Mutating a minibinder against an SMP domain-containing protein

The target was an SMP domain-containing protein from Hypocreomycetidae.

Target sequence: MERDIPQKDELQARAMEGRPITQSEASTIAANESDMTGRGPIKGGTAATAQSIHDRQQHFLEKAGDIARKPIDEITKKDAAEVQSAEEHL

Starting binder sequence: EEEEEEEEEEEEEEGDDTAVIRAILRRIISYLNAMARYLIASGGSADEIRYIQNITLLLRVKVRRLARRR

Predicted starting complex, target first:
């Protein structure tokens, strides 16, 4: 309906494809949602979803970076699984 | 429960753990490549693109080394 508020399913599909949702984009969605309601963003709405995905993508990048910098002998199956879990929660 | 009951020595030293780690790293690399491609195509931050590509390179080296450990 709204021009600048995508649906949550669209955001999830984008995240699964590896397409980043930037902090700027998440903030824009939140501002548009607040303008539409005349109040703060909707709890559990699209803005909350966009912010959550952005945070999880940043968490994934942080964990991927941590592993990328570890000596190969220090990487455990648990370490790899942690990053994989972060990806799967996108 | 104790570790011996679960038989969970920290790795059991199986080559399967290496293969599992390698497989997971390859999936991470695939996701990072997709992020970089999207940012490049959309004119995203050069610094962010470079950071992602550097991580990807480091992970590719690790995947290659794991394949050689047998």
């Amino acid at each position: 309906m709204e021009r600048d508020i995508p649906q949550k399913d669209e955001l999830q599909a984008r995240a699964m494809e590896g397409r980043p949702i930037t902090q700027s984009e998440a903030s824009t969605i939140a501002a548009n949602e607040s303008d539409m309601t005349g109040r703060g963003p909707i709890k559990g709405g699209t803005a909350a979803t966009a912010q959550s995905i952005h945070d999880r993508q940043q968490h994934f990048l942080e964990k991927a970076g941590d592993i990328a910098r570890k000596p190969i002998d220090e990487i455990t199956k648990k370490d790899a699984a942690e990053v994989q879990s972060a990806e799967e929660h996108l | 429960e104790e570790e011996e009951e679960e038989e969970e020595e920290e790795e059991e030293e199986e080559g399967d753990d290496t293969a599992v780690i390698r497989a997971i790293l390859r999936r991470i690399i695939s996701y990072l490549n997709a992020m970089a491609r999207y940012l490049i195509a959309s004119g995203g931050s050069a610094d962010e693109i470079r950071y992602i590509q550097n991580i990807t390179l480091l992970l590719r080296v690790k995947v290659r080394r794991l394949a050689r450990r047998r």

Nothing here was measured experimentally; all structures and outcomes are computed predictions.

Trial 1. From what the model said, R27H+I28F+M35L likely diminished binding. On the binder's first helix, H27 gained a hydrogen bond to target E87 and F28 reached target Q84. However, L35 lost methionine's contacts with target G18 and F60, and binder Y31 lost its hydrogen bond to the target's A15 backbone. These losses may have outweighed the gains. The starting design remained the parent sequence.

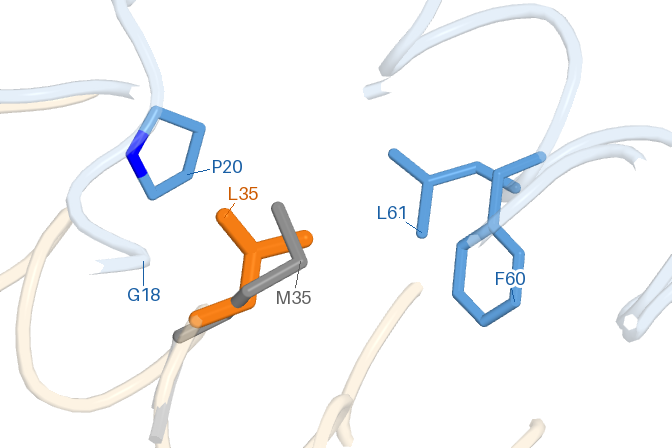
M35L among target G18, P20, F60 and L61, with the old side chain gray, the new one orange and target residues blue. In every panel, a dashed line is a polar contact in that particular model; only those that persist from model to model count as bonds in the text.

Trial 2. Given L25I+I28Y, the binder was predicted to bind the target about as well as before. Y28 still lay against target F60 and V83 and added hydrogen bonds to the backbone of A80 and Q84. Meanwhile, I25 made no lasting contact, and binder Y38 lost its hydrogen bond to target R14. Neither mutation was kept.

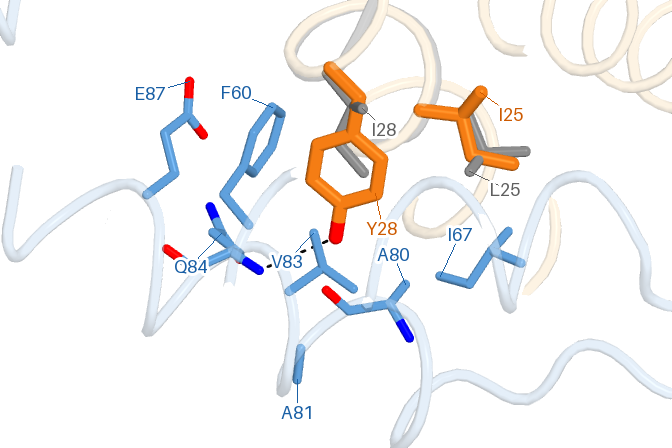
L25I+I28Y with target F60, I67, A80, V83 and Q84.

Trial 3. Relative to the parent sequence, Y31F+L58G+L59K greatly weakened the predicted association and was discarded. The binder could not be placed reliably, so any explanation rests on the old contacts. Y31 had hydrogen-bonded to target Q57 and the A15 backbone, which phenylalanine's side chain cannot do. On the second helix, both leucines had touched target A68; glycine may have destabilized that helix, and lysine put a charge at a nonpolar contact.

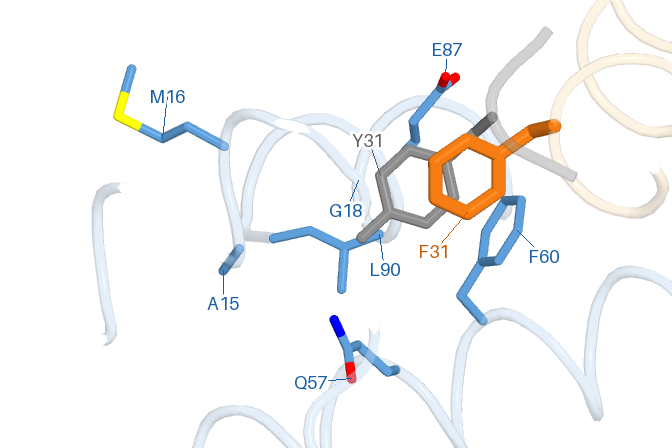
Y31F with target A15, G18, Q57 and F60.

Trial 4. Incorporating L25F+L39I+K62R left predicted affinity about the same. F25 reached target I67 and I75, while I39 still touched target P20. R62 preserved lysine's hydrogen bonds to the target backbone at A68 and K70, so two of the replacements largely repeated the old interactions. The parent sequence stayed.

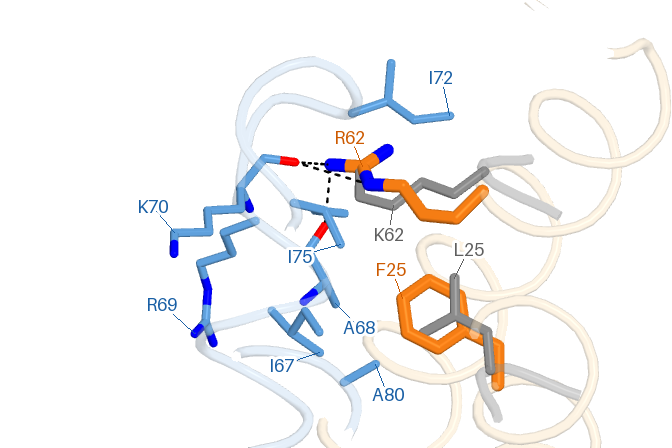
L25F+K62R with target I67, A68, K70, I72 and I75.

Trial 5. With E11Q+I55V+R65L, modelled binding held steady. Binder position 11 lay in a loop with no stable target contact. On the second helix, the smaller V55 still covered target A64 and G65, and L65 settled against target I72, which arginine had only grazed. The set was not carried forward.

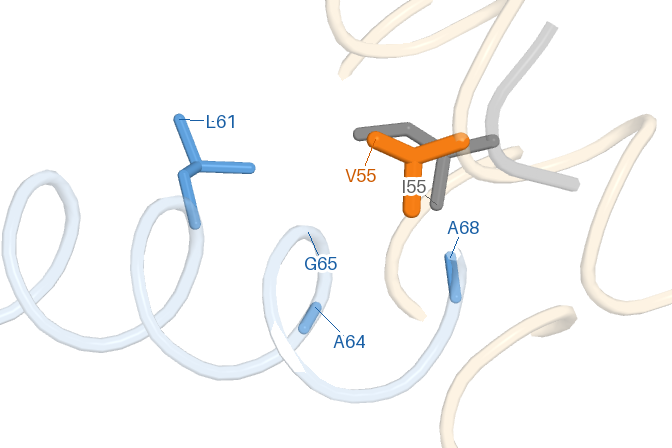
I55V with target L61, A64, G65 and A68.

Trial 6. According to the model, D17Q+K62F likely diminished binding. Q17, on the first helix, gave up the salt bridge to target K77. F62 gained contact with target I72 but lost the hydrogen bonds to the backbone of A68 and K70. Either polar loss could have contributed, and both mutations were dropped.

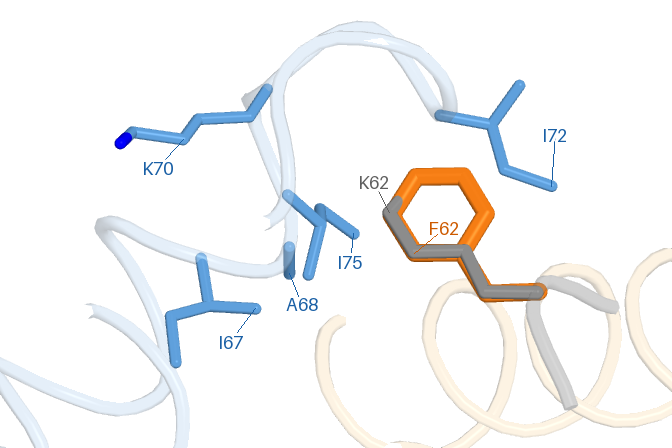
K62F with target A68, K70, I72 and I75.

Trial 7. Given E11F+I21M, the binder was expected to bind no differently. F11 found no lasting partner. On the first helix, I21 had touched target I75, T76, K77 and A80, whereas M21 retained only I75 and A80. The narrower contact seemed tolerable, but the parent sequence was retained.

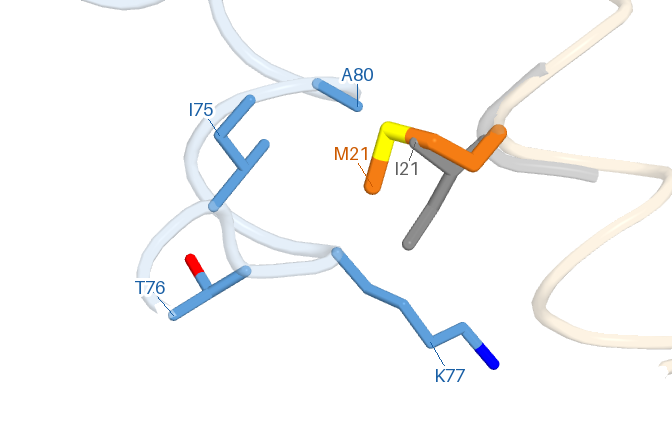
I21M with target I75, T76, K77 and A80.

Trial 8. Compared with the parent sequence, D17Y+L25W weakened the computed association and was set aside. W25 reached target I67 and I75, but Y17 exchanged the salt bridge with target K77 for a hydrogen bond to its backbone, and binder V20 lost contact with that lysine. As in trial 6, removing the negative charge was a plausible cause, though it was not tested alone.

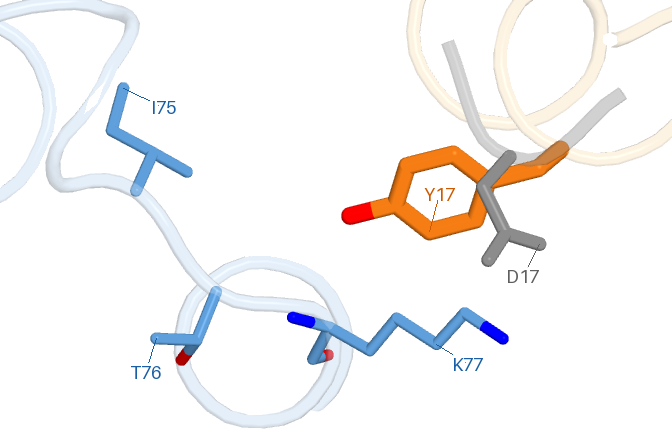
D17Y with target I75, T76 and K77.

Trial 9. Incorporating L25M+I28Y+Y31K reduced predicted affinity, and none was kept. M25 made no stable contact, and Y28 formed the same backbone hydrogen bonds as in trial 2. K31 gained a salt bridge to target E87 but lost tyrosine's hydrogen bonds to target A15 and Q57 and its packing against G18 and L90. Since I28Y had been tolerated earlier, Y31K was the likelier cause.

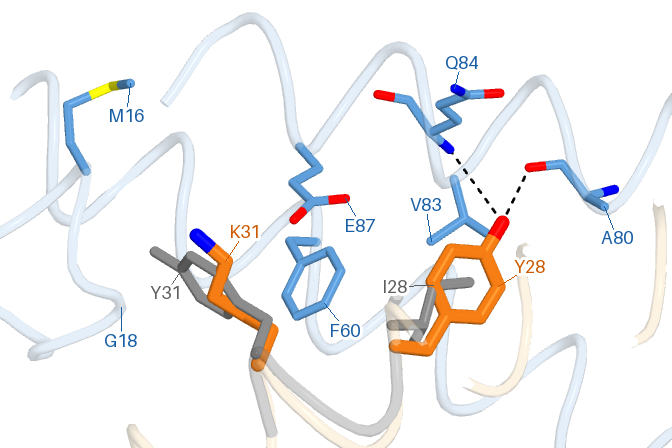
I28Y+Y31K with target F60, A80, V83, Q84 and E87.

Trial 10. With I28A+R70Q, predicted binding improved, and this became the parent sequence. A28 kept contact with target F60 and released V83, while binder L25 and R27 now rested against target I67 and E87, respectively. The small alanine may have let its neighbors settle closer. The binder's last residue, 70, had no stable contact in either form, although its contribution was not tested separately.

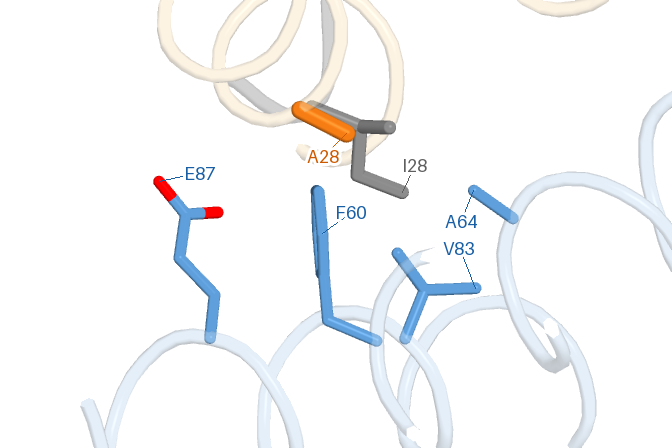
I28A with target F60, A64, V83 and E87.

Trial 11. From what the model said, V20I+R68A likely enhanced binding, and both mutations joined the parent sequence. I20 lay against target K77 as valine had, perhaps covering more of the lysine's hydrocarbon stem. Binder position 68 made no lasting contact before or after, while binder A34 newly touched target G18. These modest changes did not clearly explain the gain.

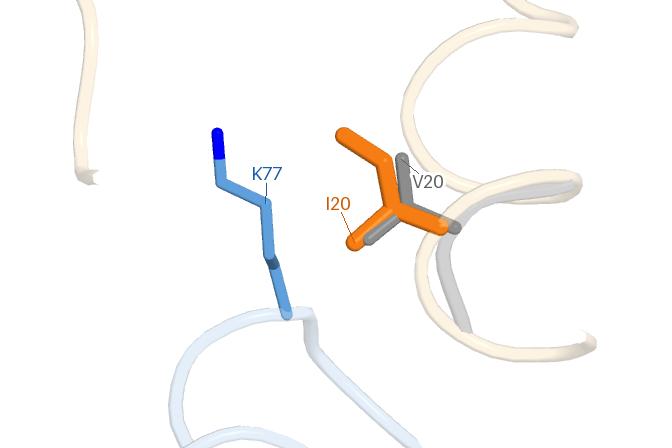
V20I with target K77.

Trial 12. Given L25S+Y31M, the binder was predicted to bind the target worse. The small, polar S25 lost contact with target I67. M31 still touched target G18, F60 and L90, but lacked the hydrogen bonds to A15 and Q57. Binder I21 also lost contact with target K77 and A80. Either mutation could have been responsible, and neither was kept.

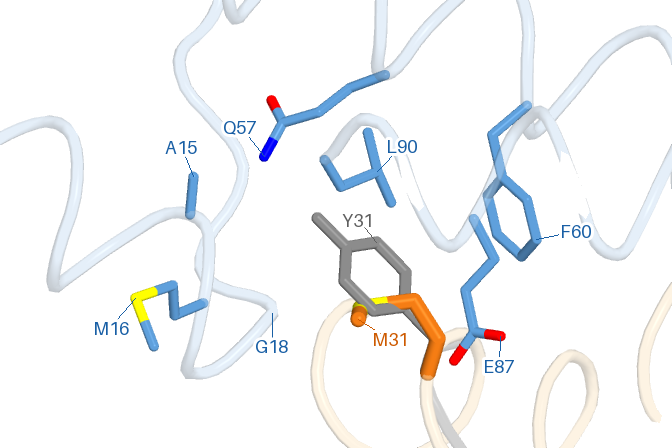
Y31M with target A15, G18, Q57, F60 and L90.

Trial 13. Relative to the parent sequence, Y31L+A34H sharply weakened the modelled association and was rejected. L31 lay against target F60, E87 and L90 but lost both hydrogen bonds and the contacts with A15 and G18. One helical turn along, H34 only brushed target E17 and G18, where alanine had rested against the glycine.

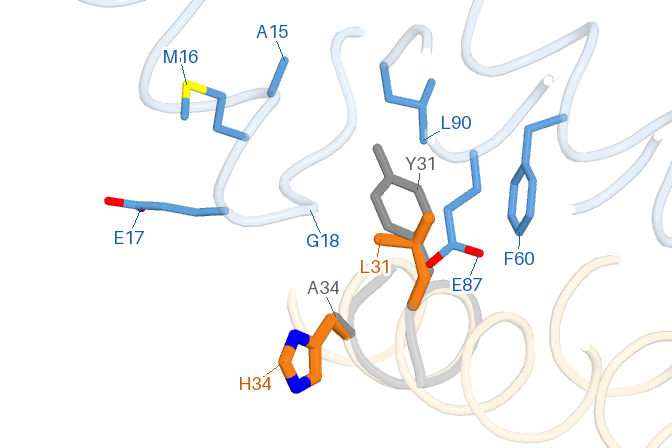
Y31L+A34H with target A15, E17, G18, F60 and L90.

Trial 14. Incorporating E4S+Y31L greatly reduced predicted affinity, so the parent sequence stood. Binder position 4, in a loop, had no stable contact either way, and L31 again lost its links to target A15, G18 and Q57. A large drop without A34H pointed to Y31L as the main cause in both trials, probably because leucine lacks tyrosine's reach and hydroxyl.

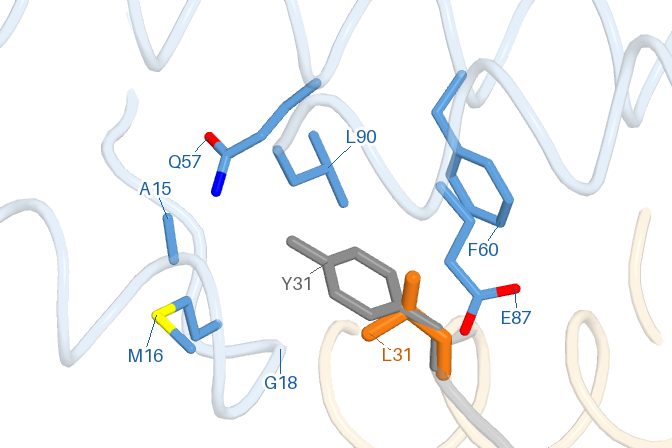
Y31L with target A15, G18, Q57, F60 and E87.

Trial 15. With A23L+L58Q, computed binding held steady. Binder position 23, on the first helix, made no lasting contact with either side chain. Binder Q58 touched target A68 as leucine had, suggesting that this contact did not require a strongly hydrophobic residue. The pair was not adopted.

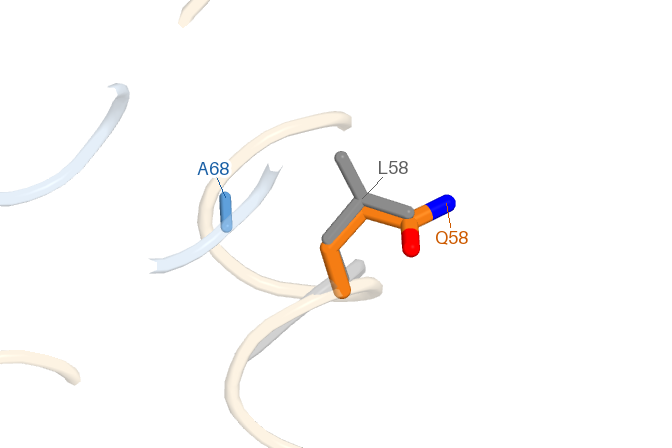
L58Q with target A68.

Trial 16. According to the model, D17E+K62I likely had little effect on binding. Binder E17 kept the negative charge, though a hydrogen bond to the backbone of target K77 replaced the salt bridge. I62 still touched target A68 and I75 without lysine's backbone hydrogen bonds, suggesting that those were dispensable. The parent sequence was unchanged.

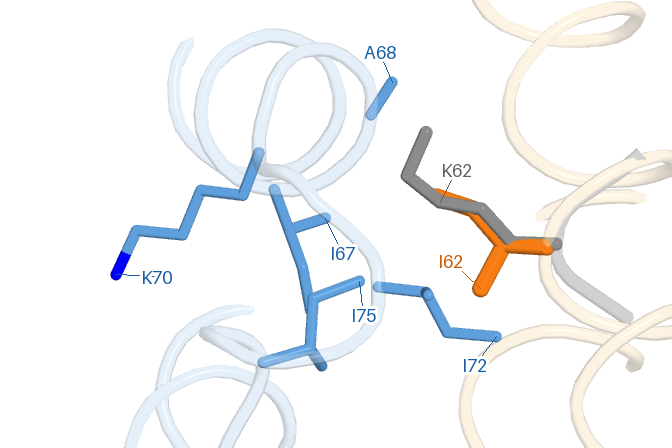
K62I with target A68, K70, I72 and I75.

Trial 17. Given E1N+K62I+R65I, the binder was predicted to bind the target better, and it became the parent sequence. I62 lost lysine's hydrogen bonds but touched target A68, I72 and I75. I65 lay against target I72, as arginine had in the previous parent sequence, and binder N1 made no stable contact. K62I and R65L had each appeared in neutral trials, so the benefit may have come from pairing two hydrophobic side chains around target I72, though no mutation was isolated.

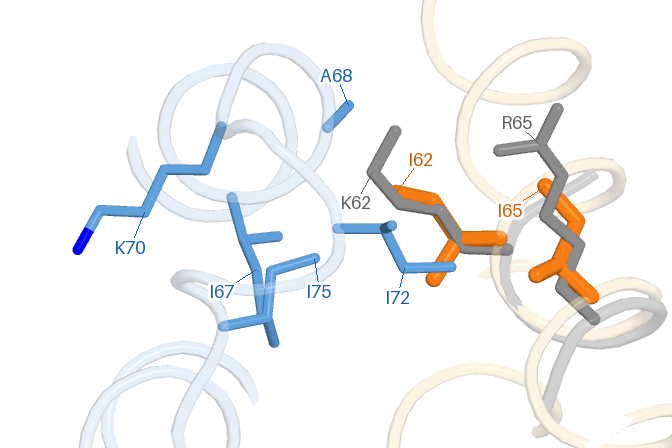
K62I+R65I with target A68, I72 and I75.

Trial 18. Relative to the new parent sequence, A23L+L58Q did not appreciably alter the predicted association. Binder L23 again found no lasting partner, and binder Q58 kept the contact with target A68. Binder L59 and I62 gained contact with target I67, while I62 lost target A68. As in trial 15, the pair was not kept.

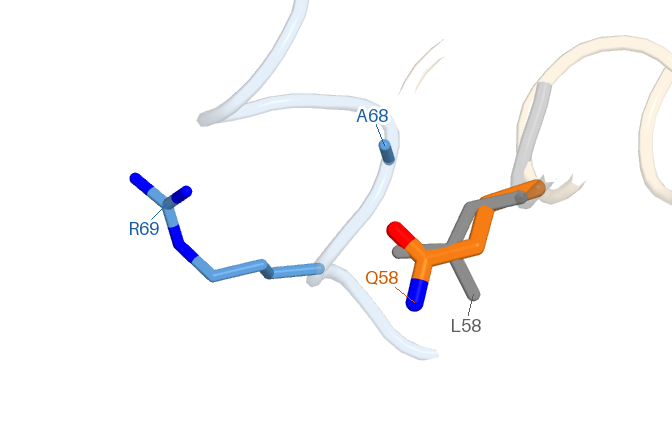
L58Q with target A68 and R69.

The best design came from trial 17 and carried E1N+V20I+I28A+K62I+R65I+R68A+R70Q. It was predicted to bind far better than the starting design, with a confidently modelled interface.

Final binder sequence: NEEEEEEEEEEEEEGDDTAIIRAILRRAISYLNAMARYLIASGGSADEIRYIQNITLLLRVIVRILAARQ

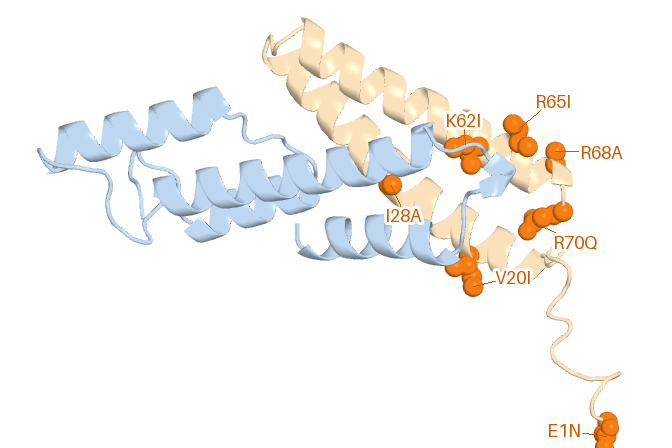
The final complex, with the target pale blue, the binder pale orange and side chains that differ from the start as orange spheres.

Against this target, the predictions favored keeping tyrosine at binder position 31, where it packed against target G18, F60 and L90 and hydrogen-bonded to Q57 and the A15 backbone. Every design with phenylalanine, lysine, methionine or leucine there fared worse, although each carried other mutations. The first helix also supplied nonpolar contacts: I21 and I24 around target A80, L25 on target I67, L32 on target F60, and M35 and L39 on target P20. Gains accompanied a small alanine at binder position 28, where aromatic rings brought no improvement, and isoleucine at 20, beside target K77.

On the second helix, the predictions favored isoleucines at both 62 and 65, joining binder L66 around target I72, with binder I55 and L59 covering target A64, G65 and A68. Binder R69 formed a salt bridge with target D73, and binder position 58 tolerated glutamine. The changes to avoid were replacing Y31 and, less certainly, removing the acidic side chain at binder position 17 or placing glycine and lysine at 58 and 59.